Side-chain choices in a minibinder for a pectinesterase inhibitor domain

A glutamate lay at the heart of the binding site on the target, a pectinesterase inhibitor domain-containing protein from Brassicaceae. Around it stretched a mostly helical surface, against which a 74-residue minibinder laid two of its own helices. The structures and binding effects described here were computed rather than measured, and may be mistaken.

Target sequence: MIEQTCKTCAAKSTIFDYNFCLSSLNNSPITPPPPPPTNLSSIALIPMLQALDNATATSSTIQRLMSDGGGFEDDGFGRACLRDCLELYEDAAERLEEAVRVFITRRELGTVNVMVSAAMEAAVTCEKGFGERDGGDDSGGGVLTWTSPIGGENHKLFELGQVALCIINMLSSVTSLF

Starting binder sequence: SEVEEFLKEFEKQAKEIKEIYQKKAEKSKDKAFVFRWMTNALIVAMDNMIASSDLEGKAEIKKKAEKIIEEVLK

This is the structural model for those sequences.
């Protein structure tokens, strides 16, 4: 089921590829990993939990970059961007915790979509903030290069979010068939 | 229609996003930052729903969804 899910979702995506999806869904934060899931609900939870772990770890990374020896002592613009990103990532973690809770307890897929999308936005807004240093075009916001100091973290959160939302959309289609 | 149901669902989600960020803006010292935050969240949610769908005419659907964002932000 994971392979079929990743084939479907990667075919629709311009953000992540099949190998990213496959490795993400096979690398559950829950240990020991459960047997391969037989339903989309169990699969959907994996990328939401990974996104939460990423957001939490990124908050710690941002705090370290802002501290003494992080390399931003003489870059006031960069420090202001990191401070904004910290607020964004703390909110992203709250959104993802709520997404997981709503998914498990109430299965309200629209609200899950809202919460995951809000968390993905943290990566976008954080990344765009760094791009403003060079007077970047706002229309360039549709083309993210992930080259900021935490561009790798921003990119991963966005990718994990998109995997989760693709599976949530598949669940919405299956639910309508009930 | 399938497009009408998609846009109705997007409008519902857009209103939820607005509510979340309006509450955050009431407590924020930098309301302009929170407004940009909200606007970006609406755009990301629109793009995600469109990209995840199998609907035809995605460019036209996006234009209609952008109008929903404009109405929600009023």
């Amino acid at each position: 089921m994971i392979e079929q899910t990743c084939k479907t979702c990667a075919a629709k995506s311009t953000i992540f590829d099949y190998n990213f999806c496959l490795s993400s869904l096979n690398n559950s934060p829950i240990t020991p990993p459960p047997p391969p899931p037989t339903n989309l609900s169990s699969i959907a939870l994996i990328p939401m939990l990974q996104a939460l772990d990423n957001a939490t770890a990124t908050s710690s990374t941002i705090q370290r970059l802002m501290s003494d020896g992080g390399g931003f002592e003489d870059d006031g613009f960069g420090r202001a961007c990191l401070r904004d990103c910290l607020e964004l990532y703390e909110d992203a973690a709250e959104r993802l915790e709520e997404a997981v809770r709503v998914f498990i307890t109430r299965r309200e897929l629209g609200t899950v979509n809202v919460m995951v999308s809000a968390a993905m936005e943290a990566a976008v807004t954080c990344e765009k903030g760094f791009g403003e240093r060079d007077g970047g075009d706002d229309s360039g916001g549709g083309v993210l290069t992930w080259t900021s100091p935490i561009g790798g973290e921003n990119h991963k959160l966005f990718e994990l979010g998109q995997v989760a939302l693709c599976i949530i959309n598949m669940l919405s289609s299956v639910t309508s068939l009930f | 229609s399938e497009v009408e149901e998609f846009l109705k669902e997007f409008e519902k989600q857009a209103k939820e996003i607005k509510e979340i960020y309006q509450k955050k803006a009431e407590k924020s010292k930098d309301k302009a930052f929170v407004f940009r935050w909200m606007t970006n969240a609406l755009i990301v949610a629109m793009d995600n729903m469109i990209a995840s769908s199998d609907l035809e005419g995605k460019a036209e659907i996006k234009k209609k969804a952008e109008k929903i964002i404009e109405e929600v932000l009023k």

That glutamate, Glu121, touched Trp37, Asn40, Ala41 and Val44 in the binder's second helix, which ran on toward the target's Lys12 and Asn169. The binder's first helix covered the target's Val114, Met115 and Ala118. Each candidate carried one mutation and was compared with its parent, the best design up to that point.

1. Asparagine 48 to glutamine lengthened a side chain in the binder's second helix. Asn48 had hydrogen-bonded to the target's Ser117 and Gln162 and rested against Met120 and Leu165. The candidate was expected to be a weaker binder, and the parent was kept. Gln48 could not be placed reliably, but its extra methylene may have carried the amide past its partners.

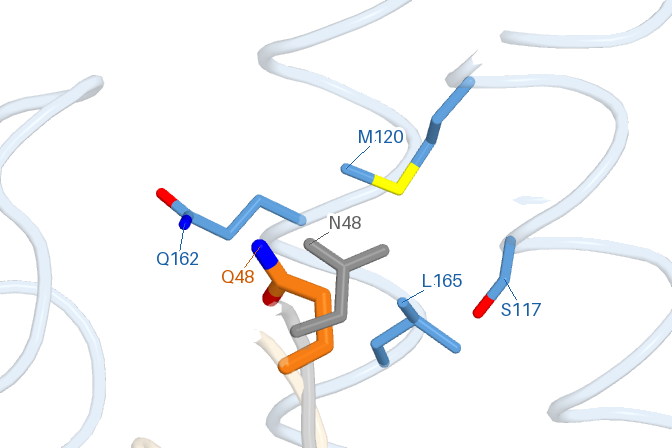
Asparagine 48 to glutamine, with the old side chain in gray, the new one in orange, and the target's Ser117, Met120, Gln162 and Leu165 in blue. The close-ups each come from a single predicted structure, whose polar contacts are dashed; the discussion ignores those that don't recur across predictions.

2. Serine 53 to tyrosine put an aromatic ring at a binder loop position that had no lasting contact with the target. The modelled interaction was essentially unchanged, so the serine stayed. Tyr53 only grazed the target's Asn169 and Ser173, while the binder's Val44 gained contact with target Met120. The ring probably buried too little surface to matter.

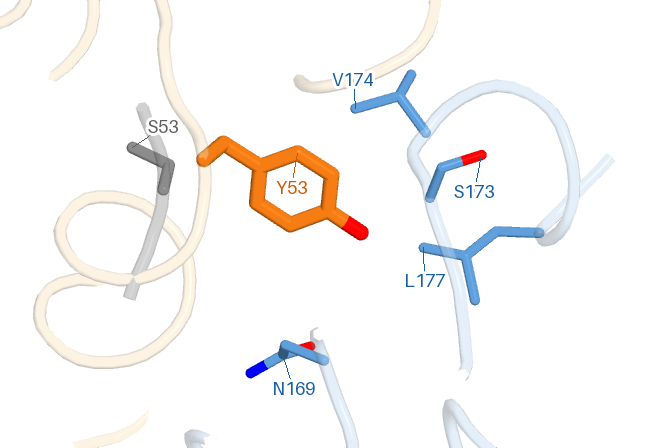
Serine 53 to tyrosine, shown with the target's Asn169, Ser173, Val174 and Leu177.

3. Asparagine 48 to histidine exchanged the binder amide that bonded to the target's Ser117 and Gln162 for an imidazole ring. This mutation was computed to be unfavorable and was dropped. No dependable arrangement emerged for His48. Histidine can also donate and accept hydrogen bonds, so the position seemed to require a particular size and geometry as well as polarity.

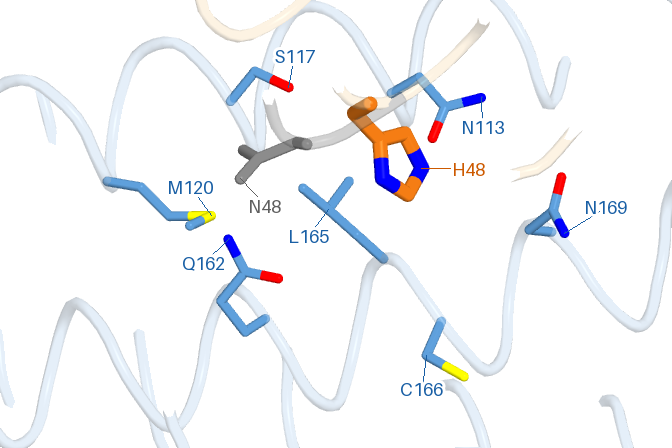
Asparagine 48 to histidine, among target residues including Ser117, Met120, Gln162 and Leu165.

4. Tyrosine 21 to phenylalanine removed the hydroxyl from a ring in the binder's first helix that lay against the target's Ala118. The modelled interaction got weaker, and the tyrosine remained. The placement of Phe21 was uncertain. A polar role for the hydroxyl was plausible, although the parent's contacts showed none.

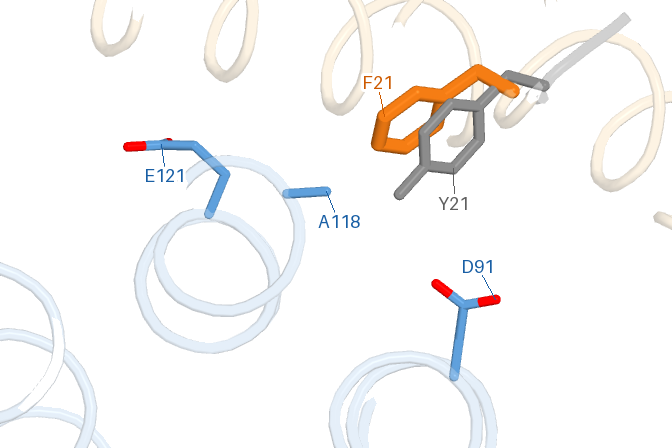
Tyrosine 21 to phenylalanine, with the target's Asp91, Ala118 and Glu121.

5. Isoleucine 20 to aspartate introduced a charge where the binder's first helix leaned on the target's Met115. A weaker binder was expected, and the parent stood. The model gave no trustworthy position for Asp20. A carboxylate is costly to strip of water, and a methionine neighbor would probably have offered little in return.

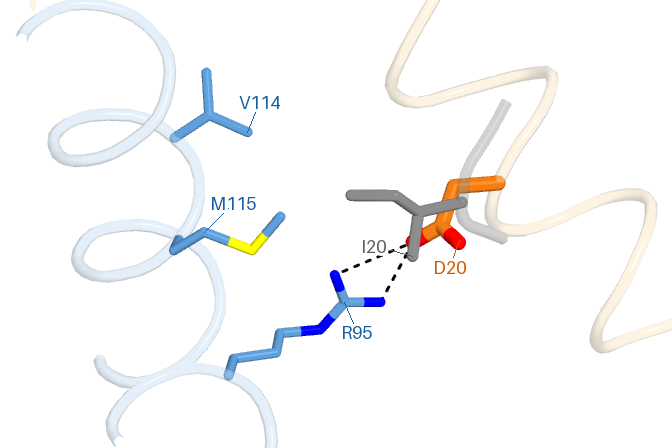
Isoleucine 20 to aspartate, with the target's Arg95, Val114 and Met115.

6. Alanine 41 to arginine placed a long, positive side chain in the binder's second helix, where a methyl group had met the target's Glu121. The mutation was computed to be highly unfavorable and was discarded. Arg41 had no well-defined placement. Although opposite charges attract, a space that suited alanine probably could not hold arginine without forcing the helices apart.

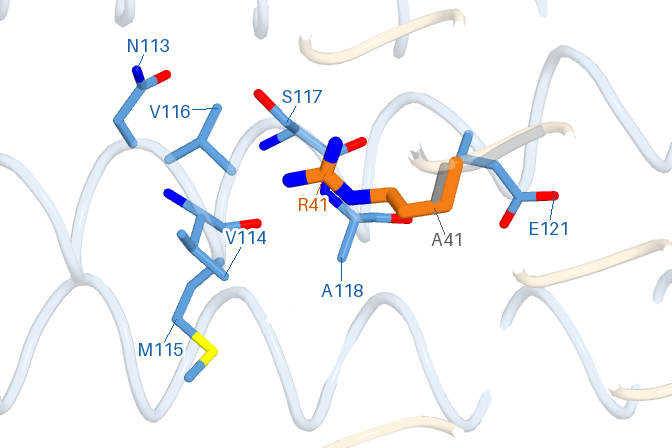
Alanine 41 to arginine, overlaid on the parent's pose, with target residues including Val114, Ser117, Ala118 and Glu121.

7. Alanine 51 to aspartate added a negative charge near the end of the binder's second helix, where Ala51 just brushed the target's Lys12. The candidate was expected to bind more weakly and was set aside. Its structure was too uncertain to show whether a salt bridge formed. Aspartate generally supports a helix poorly, especially near the C-terminal end, which may have contributed.

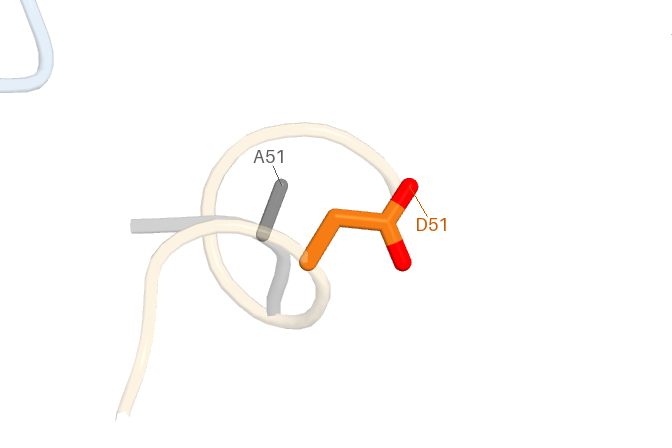
Alanine 51 to aspartate, overlaid on the parent's pose, with no target residue near enough to be drawn.

8. Serine 52 to phenylalanine enlarged the last residue of the binder's second helix. Ser52 had touched the target's Asn169 and made backbone hydrogen bonds with Lys12 and Asn169. The modelled interaction got much stronger, and this candidate became the parent. Phe52 kept the backbone bond to Lys12 and nestled among the target's Lys12, Gln162, Leu165, Cys166 and Asn169. Elsewhere, binder Val44 gained contact with target Met120, and binder Asn48 lost its bond to target Ser117. The ring appeared to fill a partly nonpolar hollow that serine had left vacant.

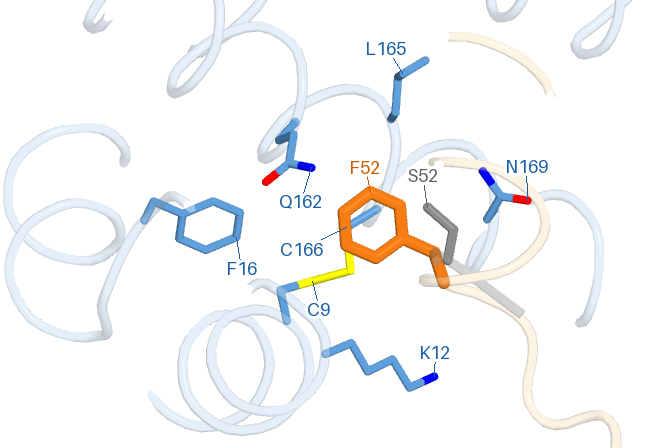
Serine 52 to phenylalanine, with target residues including Lys12, Gln162, Leu165, Cys166 and Asn169.

9. Phenylalanine 52 to tyrosine added a hydroxyl to the binder ring seated by the target's Gln162, Leu165 and Cys166. The result was expected to be a much weaker binder, so Phe52 was retained. Tyr52 touched the same residues and even hydrogen-bonded to target Gln162, while binder Tyr21 settled against target Ala118. These contacts did not explain the loss. Possibly, burying the hydroxyl cost more than its new bond repaid.

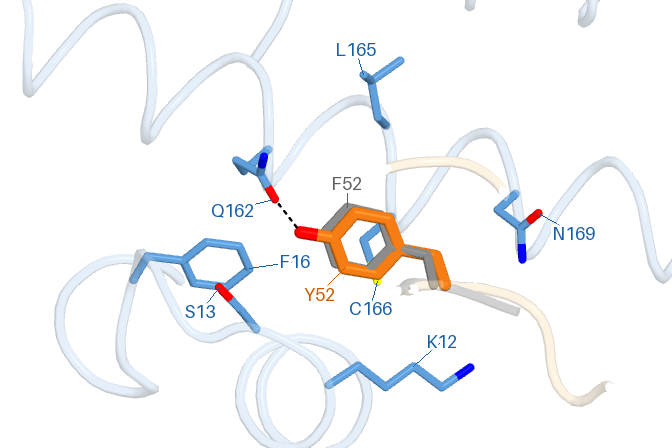
Phenylalanine 52 to tyrosine, with target residues including Lys12, Phe16, Gln162 and Cys166.

10. Isoleucine 17 to methionine gave the binder's first helix a longer, more flexible side chain at its contact with the target's Val114. The mutation was computed to be about neutral and was not carried forward. Met17 reached both Val114 and Ala118 of the target, and binder Tyr21 also closed on Ala118. The added contact may have been offset by the cost of ordering a flexible chain.

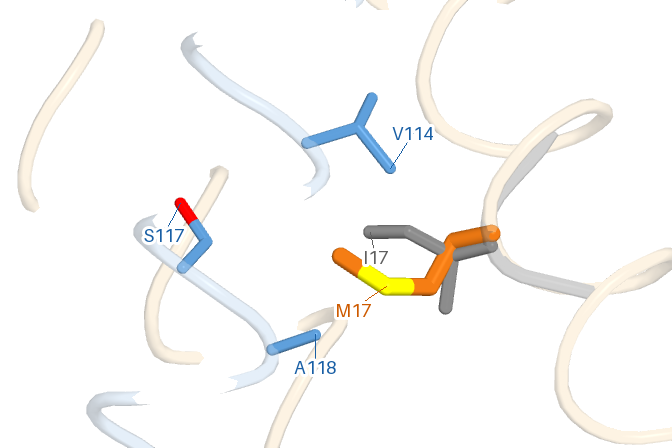
Isoleucine 17 to methionine, with the target's Val114, Ser117 and Ala118.

11. Tyrosine 21 to phenylalanine was next made in the parent carrying Phe52, where the binder's Tyr21 only skimmed the target's Asp91, Ala118 and Glu121. The modelled interaction weakened, and the parent was kept. Phe21 sat against target Ala118, so the ring had not lost contact. Losses in both backgrounds suggested that the hydroxyl suited the charged surroundings.

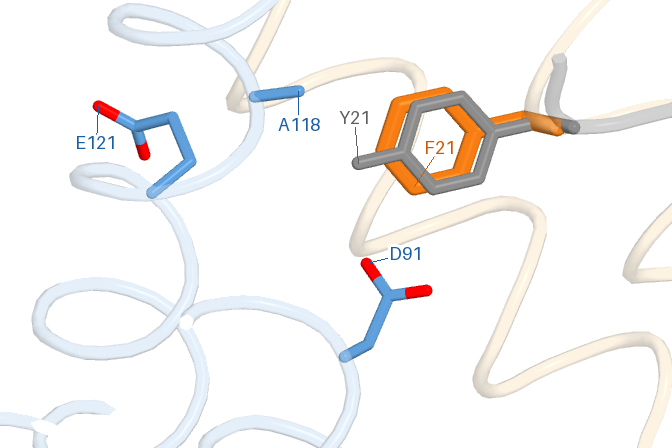
Tyrosine 21 to phenylalanine, seen beside the target's Asp91, Ala118 and Glu121.

12. Alanine 45 to glutamine extended a polar side chain from the binder's second helix, where Ala45 made only glancing contact with the target's Ser117. The change was computed to be unfavorable and was not kept. Gln45 scarcely engaged the target's Asn113, Val114 and Ser117. Meanwhile, binder Glu16 lost a hydrogen bond to target Thr111, and binder Ile17 and Val44 lost their packing against target Val114 and Ser117, respectively. The amide seemed to disturb its neighbors without finding a partner.

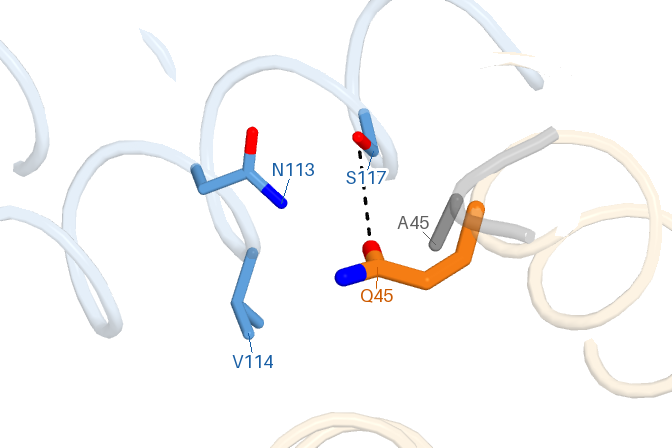
Alanine 45 to glutamine, with the target's Asn113, Val114 and Ser117.

13. Phenylalanine 52 to valine put a small, branched side chain in place of the binder ring that reached the target's Lys12, Gln162, Leu165, Cys166 and Asn169. This candidate was expected to be a weaker binder, and Phe52 stayed. Val52 made backbone hydrogen bonds but packed against only Cys166 and Asn169. Binder Gln13 lost its hold on target Asn113, and binder Asn48 replaced Val44 against target Met120. Valine was probably too small for the hollow.

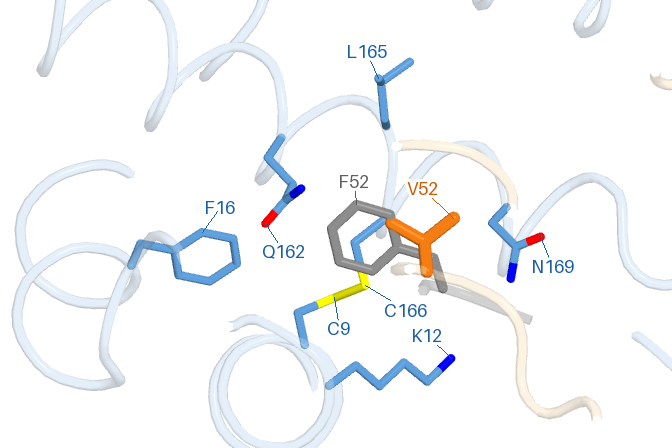
Phenylalanine 52 to valine, with target residues including Lys12, Leu165, Cys166 and Asn169.

14. Asparagine 48 to isoleucine substituted a hydrocarbon for the binder amide, which in this parent bonded to the target's Gln162 and touched Leu165. The modelled interaction got far weaker, and the mutation was dropped. Ile48 lay against the target's Met120, Gln162 and Leu165, but the hydrogen bond was gone. Together with glutamine and histidine, it suggested that the site preferred a short, precisely placed amide to extra packing.

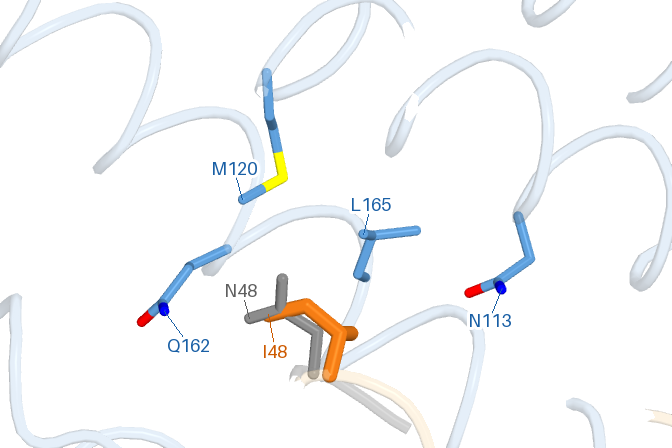
Asparagine 48 to isoleucine, with the target's Asn113, Met120, Gln162 and Leu165.

15. Alanine 45 to leucine added nonpolar bulk where the binder's methyl group had hardly reached the target's Ser117. The mutation was computed to be favorable, and Leu45 joined Phe52 in a new parent. The leucine rested against Ser117, although binder Ile17 lost contact with target Val114. It probably closed a gap between the helices without the burden of an unpaired amide, which glutamine had brought.

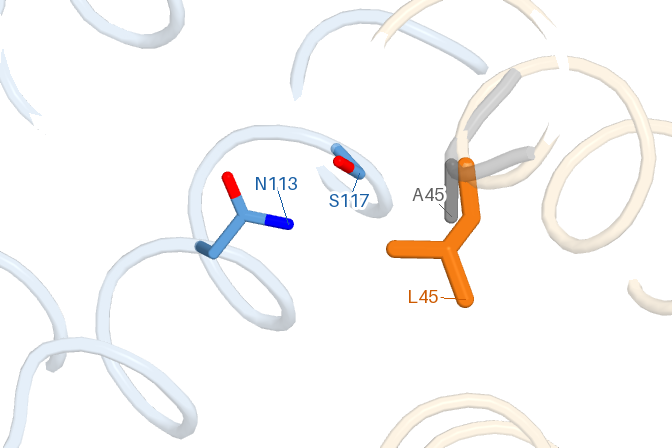
Alanine 45 to leucine, with the target's Asn113 and Ser117.

16. Tryptophan 37 to glutamine replaced a large ring in the binder's second helix. Trp37 had covered the target's Glu87, Leu88, Asp91 and Glu121 and hydrogen-bonded to Glu121. The candidate was expected to be a stronger binder and became the parent. Gln37 touched just Leu88 and Glu121, and binder Val44 lost contact with Glu121. However, binder Tyr21 gained packing and a hydrogen bond with target Arg95. A smaller, polar residue may have suited this acidic patch and left the tyrosine room to settle.

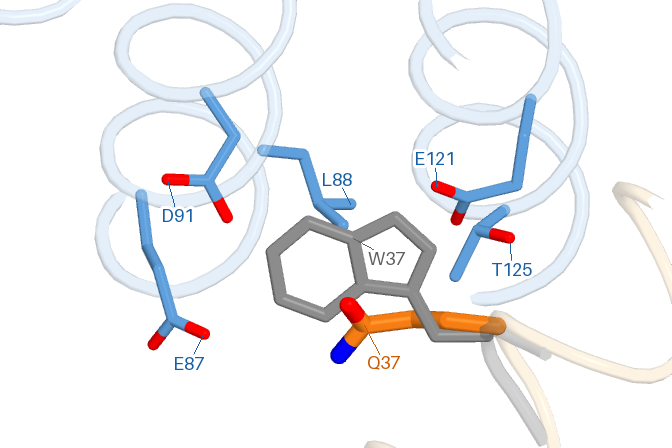
Tryptophan 37 to glutamine, with the target's Glu87, Leu88, Asp91, Glu121 and Thr125.

17. Phenylalanine 52 to isoleucine placed an aliphatic side chain where the binder's ring met the target's Lys12, Gln162, Leu165, Cys166 and Asn169. The modelled interaction held about level, and the parent was retained. Ile52 kept the backbone bond to Lys12 and lay against Leu165, Cys166 and Asn169. Unlike valine in an earlier parent, it reached Leu165, and so perhaps buried enough nonpolar surface to stand in for the ring.

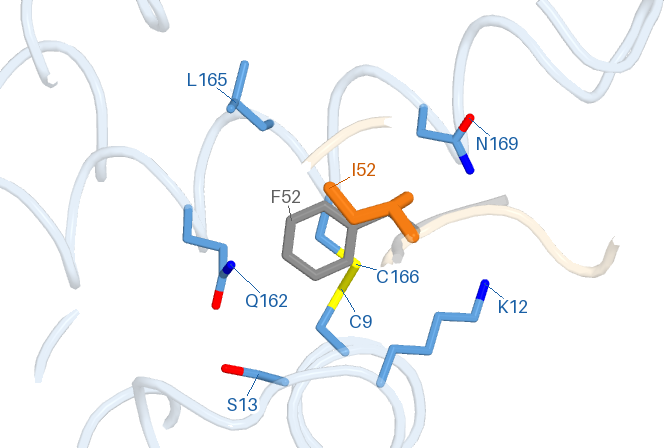
Phenylalanine 52 to isoleucine, with target residues including Lys12, Leu165, Cys166 and Asn169.

The best design overall was candidate 16, which combined serine 52 to phenylalanine, alanine 45 to leucine and tryptophan 37 to glutamine. It was expected to be a much stronger binder than the starting design, and its interface was predicted with confidence.

Final binder sequence: SEVEEFLKEFEKQAKEIKEIYQKKAEKSKDKAFVFRQMTNALIVLMDNMIAFSDLEGKAEIKKKAEKIIEEVLK

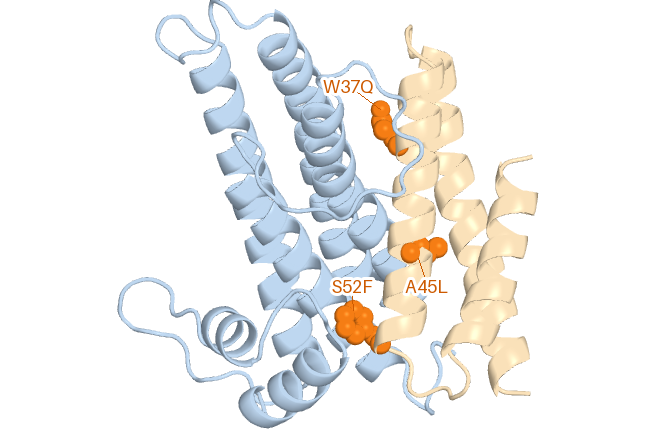
The final complex, with the target in pale blue, the binder in pale orange and the side chains that differ from the start as orange spheres.

Against this target, the predictions favored above all a sizable nonpolar side chain at binder position 52, facing the target's Leu165 and Cys166. Phenylalanine and isoleucine served comparably, whereas serine, valine and tyrosine fared worse than phenylalanine. Along the same binder helix, they favored asparagine at 48 to bond with target Gln162, leucine at 45 against target Ser117, and alanine at 41 and glutamine at 37 beside target Glu121.

In the binder's first helix, they favored nonpolar residues at 17 and 20 over the target's Val114 and Met115, and tyrosine at 21, which in the final model hydrogen-bonded to the target's Arg95 and Glu121. Salt bridges from the binder's Lys24, Arg36 and Asp54 also appeared in that model, but were never varied. The choices to avoid, according to the predictions, were aspartate at binder position 20 or 51, phenylalanine at 21, arginine at 41, glutamine at 45, a larger or nonpolar substitute for Asn48, and a hydroxyl on the ring at 52.